Mutations in a nanobody designed against bacterial ribosome hibernation promoting factor

The target, ribosome hibernation promoting factor, had the sequence: MNIAITFRQMDATEAVKGYATDKITKLQKFLRQPMQTQVTVSCQNREHTVEVDLHSGTQRFHAHEASDDMYASIDKVVDKLERQIRAHKDNKKGAERASERLLTPTEDD

The starting nanobody had the sequence: QVQLQESGGGLVQAGGSLRLSCAASGSISRPNAMGWYRQAPGKQREFVAISPSTGATYAGSVKGRFTISRDNAKNTVYLQMNSLEPEDTAVYYCNVDWRFSDYWGQGTQVTVSA

The predicted pose of the binder on its target:
Amino acid sequence: MNIAITFRQMDATEAVKGYATDKITKLQKFLRQPMQTQVTVSCQNREHTVEVDLHSGTQRFHAHEASDDMYASIDKVVDKLERQIRAHKDNKKGAERASERLLTPTEDD
Amino acid sequence: QVQLQESGGGLVQAGGSLRLSCAASGSISRPNAMGWYRQAPGKQREFVAISPSTGATYAGSVKGRFTISRDNAKNTVYLQMNSLEPEDTAVYYCNVDWRFSDYWGQGTQVTVSA
């Protein structure tokens, strides 16, 4: 599992890093393969934005959220990703039988 | 400027409890988050718990044993540490996010003897 956090238009803080890392790390329990995650955190005009690109095996998820509270934005983006992961899991069982193998790369680990 | 006053560390036997506190003083009003990190000798500093204005999150190793709380009127954060284990031995640092800048306490030693 790997989580990289980039701060744009704001200073990095250990508080935001710790909160985001811990919340995102908990998504791993819904994923079969180790996740690799790129997080971008920014603040402009009191709008706190979090964008996440998450990879697990051949699966890719991304989401963004913004609000006037960075920690609330992190909570919302994590909830959004969890919903995507859970929905993809259900849909993949049904849809993968039809055609998904053309989009699935060979993965040795 | 910004001052953090930590207290509550000490020596305790395994299975015991300690309560850490950290008061933010100076010009701080409404910190974005308050929390705790710890560092054992020869190890990297690790996340313990953090509380934004509402809610909290905990490192897996302390979940169920430690509780973070805040008194917003006093700009004070607490860490109730129960069922302490020798591996909890570390210097505990208060961390405050105010205006998206990190502020750190001087650290308080927690030692858990077997």

The site was largely helical, taking in target residues from Thr13 to Lys29 and the region around Tyr71, which the nanobody met with its CDR loops and framework. Residues are numbered sequentially along each chain. All structures and binding changes came from a computational model that scored predicted interfaces, and none was measured. Each mutant was compared with the baseline, the best design up to that point.

The CDR2 mutation I50D was strongly disfavored by the calculation. Ile50 had rested against the target's Ala15 and Tyr19, whereas the mutant could not be placed reliably. Burying a charge against this mostly nonpolar patch was probably costly.

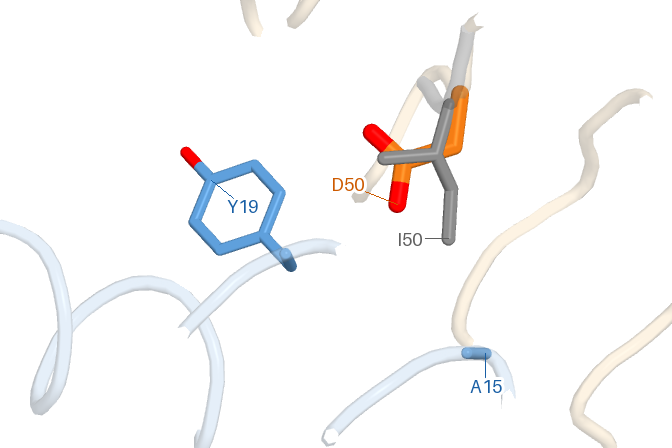
I50D laid onto the baseline pose near Ala15 and Tyr19, with the old side chain gray, the new one orange and target residues blue. The close-ups each come from a single predicted structure, whose polar contacts are dashed; the description keeps to bonds found in a majority of the models.

D97L, in CDR3, was expected to hurt binding severely. Asp97 had touched the target's Ala15 and hydrogen-bonded to Tyr71. A leucine side chain cannot form that bond, which may explain why no dependable complex emerged.

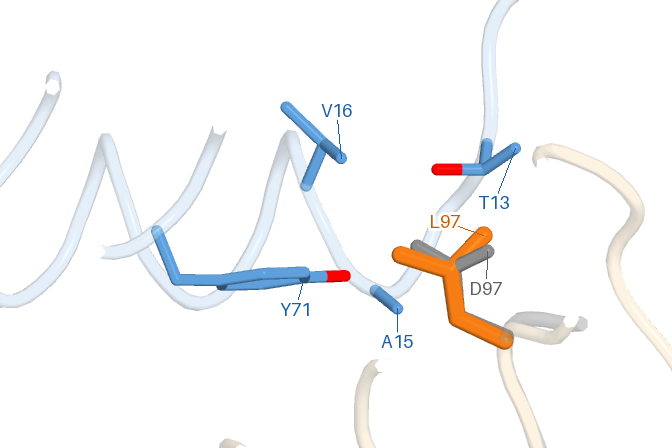
D97L laid onto the baseline pose, with target Thr13, Ala15, Val16 and Tyr71.

D102G, also in CDR3, was inferior by the score, and its binding mode was uncertain. Asp102 had lain against the target's Thr13 and Glu14, hydrogen-bonding to the backbone of Glu14 and Ala15. Backbone amides at the start of a helix are good partners for a carboxylate, and their loss apparently outweighed any relief from repulsion by Glu14.

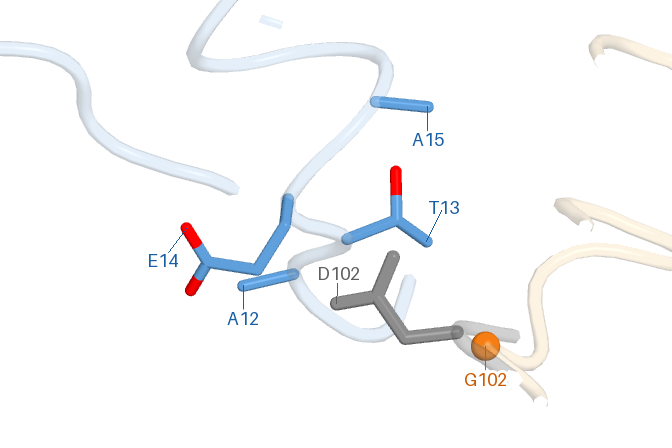
D102G beside target Ala12, Thr13, Glu14 and Ala15.

The CDR2 mutant Y58L was expected to be a much stronger binder. Tyr58 had only grazed the target's Asp22 and Lys26, whereas Leu58 hydrogen-bonded to Lys26 through its backbone. Elsewhere, the binder's Phe100 lost contact with the target's Met10. The smaller side chain may have helped indirectly, letting the main chain settle toward the lysine. This mutant became the baseline.

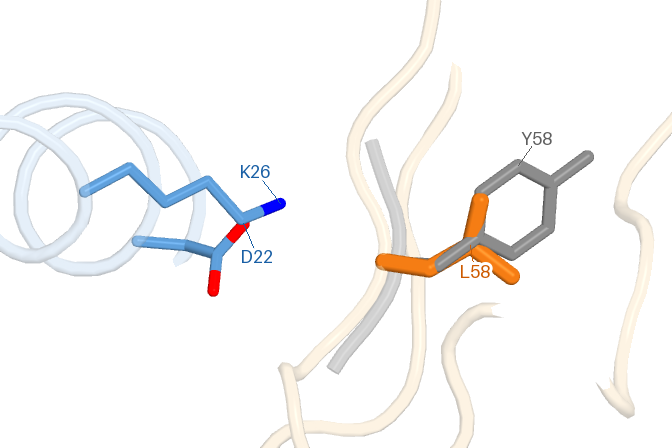
Y58L beside target Asp22 and Lys26.

At the next position, A59Y was far inferior by the score. Ala59 had made only marginal contact with the target's Asp22, and with tyrosine the model found no convincing arrangement. The ring may have crowded the neighboring CDR2 contacts.

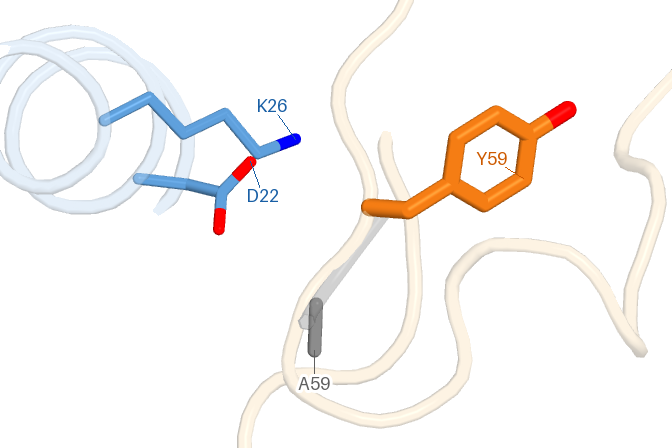
A59Y laid onto the baseline pose, with target Asp22 and Lys26.

The calculation heavily disfavored A33M in CDR1. Ala33 had sat against the target's Tyr71, but the methionine mutant had no well-defined position on the target. The space beside the ring was probably too small for a long side chain.

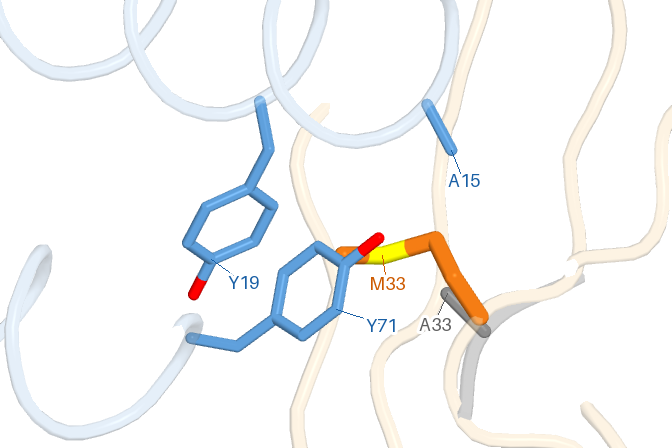
A33M laid onto the baseline pose, with target Ala15, Tyr19 and Tyr71.

D102N was expected to weaken binding greatly. Asn102 kept none of the aspartate's contacts with the target's Thr13, Glu14 and Ala15, and the nanobody shifted. Its Asn32, Phe47 and Phe100 gained contacts with the target's Asp69, Ala15 and Arg46, respectively, but Phe47 left Asp22, and Thr57 and Leu58 lost their hydrogen bonds to Lys26. Since asparagine is nearly the same shape as aspartate, the negative charge itself seemed to matter.

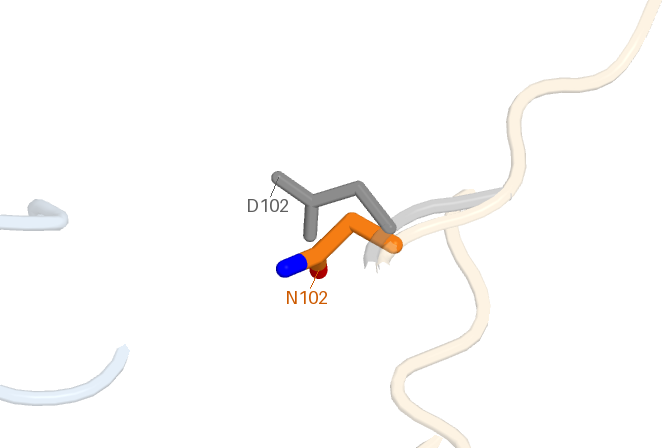
D102N, with the old binder laid onto the new pose and no target residue near enough to draw.

D102W was strongly disfavored by the calculation and could not be docked with any certainty. The bulky indole presumably offered no substitute for the aspartate's bonds to the target backbone at Glu14 and Ala15.

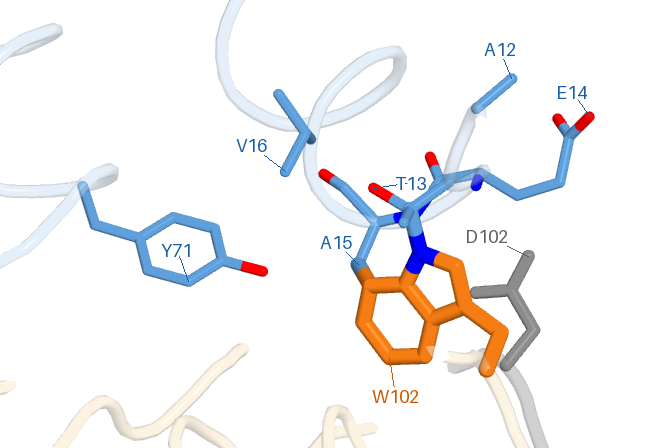
D102W beside target Ala12, Thr13, Glu14, Ala15, Val16 and Tyr71.

D97L, now made on the Leu58 baseline, was again far inferior by the score. Its placement was unresolved, suggesting that the bond from Asp97 to the target's Tyr71 still mattered despite the added contact in CDR2.

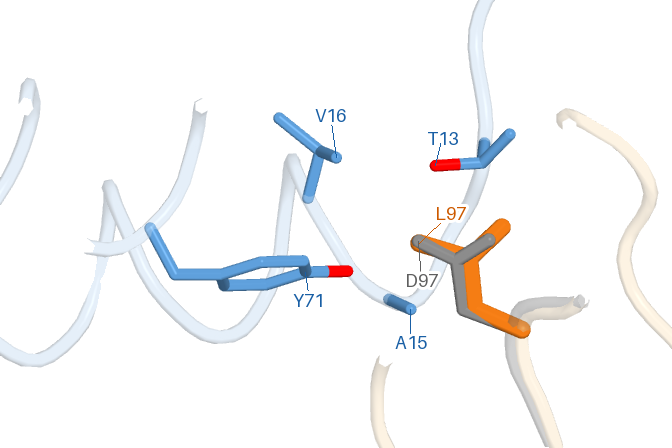
D97L laid onto the Leu58 baseline pose, with target Thr13, Ala15, Val16 and Tyr71.

I50L was expected to help binding. Leucine preserved the isoleucine's contacts with the target's Ala15 and Tyr19 and also reached Tyr71. Moving the branch one carbon outward probably fitted the same nonpolar volume better to the two tyrosines. The mutation joined Y58L in the baseline.

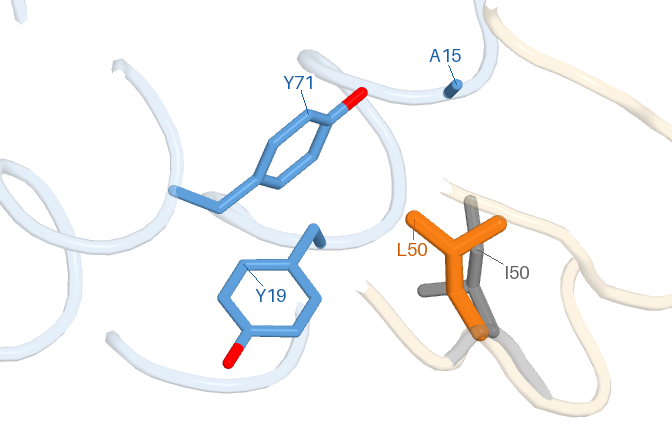
I50L beside target Ala15, Tyr19 and Tyr71.

The CDR1 mutant N32T was expected to be a weaker binder. Asn32 had merely brushed the target's Tyr71, while Thr32 made fuller contact with it, so the contacts did not explain the decline.

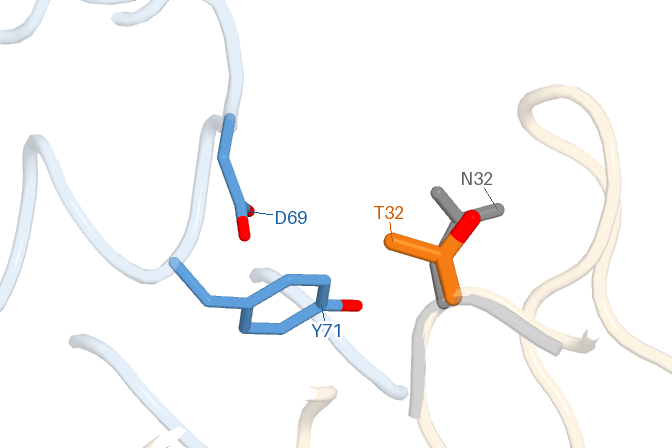
N32T beside target Asp69 and Tyr71.

By the score, D102S was far inferior, and it yielded no trustworthy complex. Serine can hydrogen-bond, but its short, neutral side chain probably could not hold the target backbone at Glu14 and Ala15 as aspartate had.

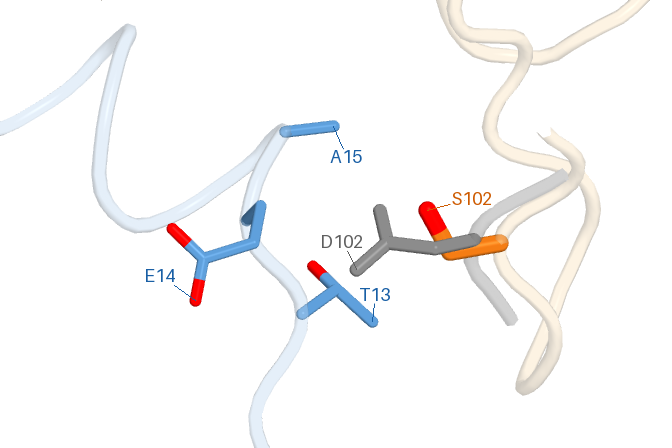
D102S laid onto the baseline pose, with target Thr13, Glu14 and Ala15.

D97W was expected to hurt binding badly. In this baseline, Asp97 lay against the target's Ala15 and Tyr71 and hydrogen-bonded to the latter, while the mutant's orientation remained in doubt. Like leucine, tryptophan removed the carboxylate, and it may also have crowded the site.

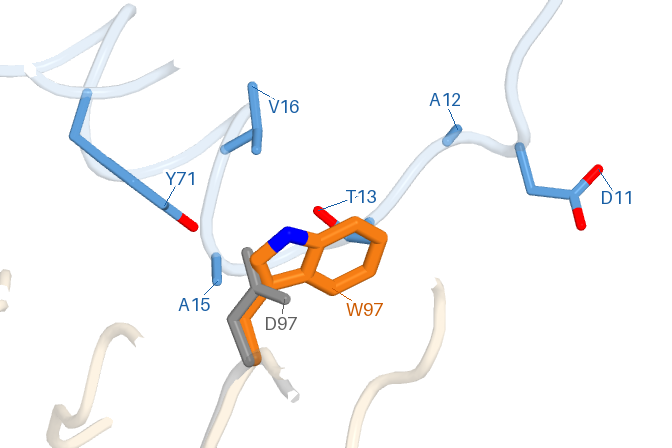
D97W laid onto the baseline pose, with target Asp11, Ala12, Thr13, Ala15, Val16 and Tyr71.

A33L was sharply disfavored by the calculation. The snug contact between Ala33 and the target's Tyr71 gave way to an ill-defined complex. As with methionine, the likely cause was excess bulk.

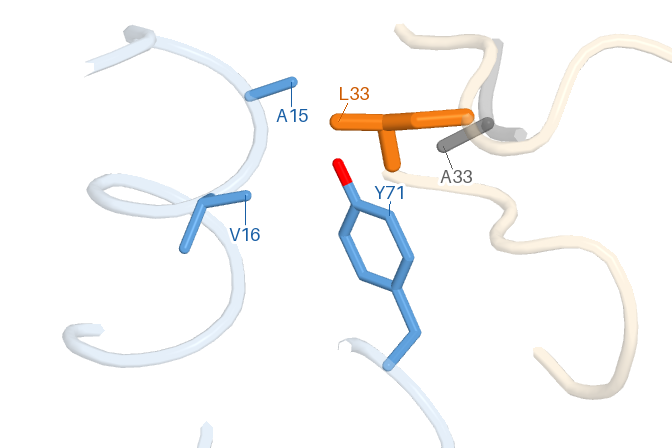
A33L laid onto the baseline pose, with target Ala15, Val16 and Tyr71.

In CDR2, P52E gave what was expected to be a much weaker binder, with no reliable fit to the target. Pro52 had nestled against the target's Tyr19 and Tyr71. Glutamate replaced a compact, rigid ring with a flexible, charged chain, probably a poor match for those aromatic surfaces.

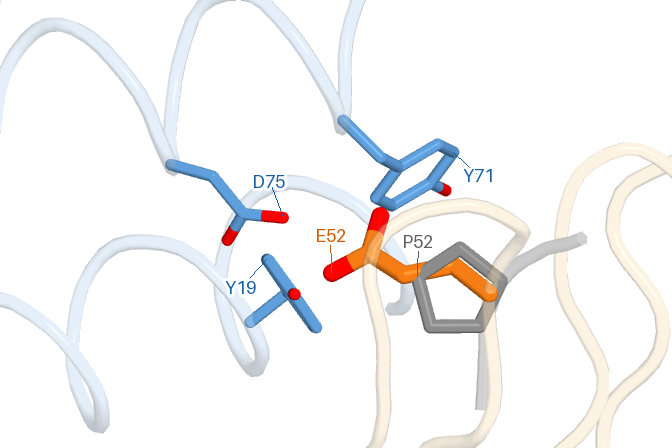
P52E laid onto the baseline pose, with target Tyr19, Tyr71 and Asp75.

S53R, also in CDR2, was superior by the score and was carried into the baseline. Neither serine nor arginine touched the target consistently, so direct contacts did not account for the gain.

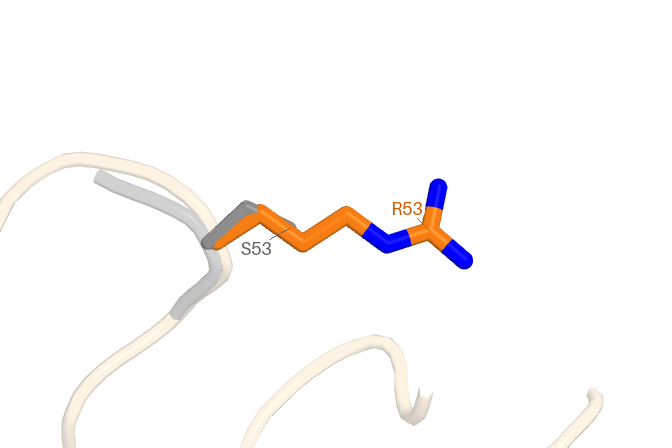
S53R, with no target residue near enough to draw.

The best design overall combined Y58L, I50L and S53R. It was far superior to the start by the score, and its interface was predicted with confidence.

Its sequence was: QVQLQESGGGLVQAGGSLRLSCAASGSISRPNAMGWYRQAPGKQREFVALSPRTGATLAGSVKGRFTISRDNAKNTVYLQMNSLEPEDTAVYYCNVDWRFSDYWGQGTQVTVSA

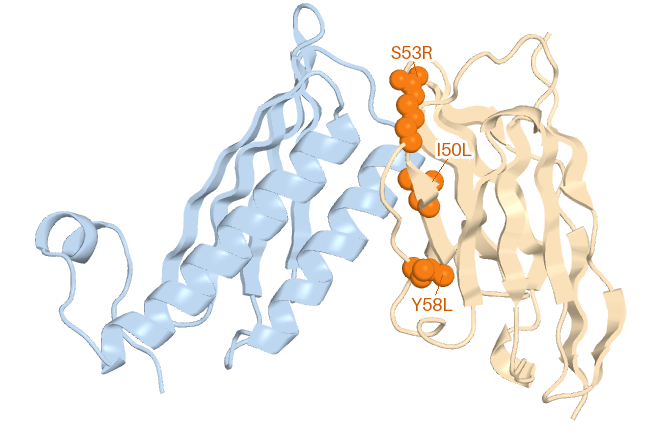
The final complex, with the target pale blue, the binder pale orange and side chains that differ from the start as orange spheres.

Taken together, the predictions favored a binder with compact nonpolar side chains against the target's Ala15, Tyr19 and Tyr71: alanine at 33, leucine at 50 and proline at 52. They also favored aspartates at 97 and 102, the first bonding to Tyr71 and the second to the backbone of Glu14 and Ala15. Further along the helix, Thr57 bonded to the target's Asp22 and Lys26, and leucine was preferred to tyrosine at 58, where the backbone engaged Lys26. Arginine was favored at 53 for reasons that remained unclear.

The binder's aromatic residues completed the modelled interface, though they were not varied: Tyr37 and Trp104 met the target's Glu14, Phe47 met Gly18 and Asp22, and Phe100 met His48 and Met70. The predictions argued against acidic residues at binder positions 50 and 52, bulky side chains at 33 and 59, threonine at 32, and every tested replacement of Asp97 or Asp102.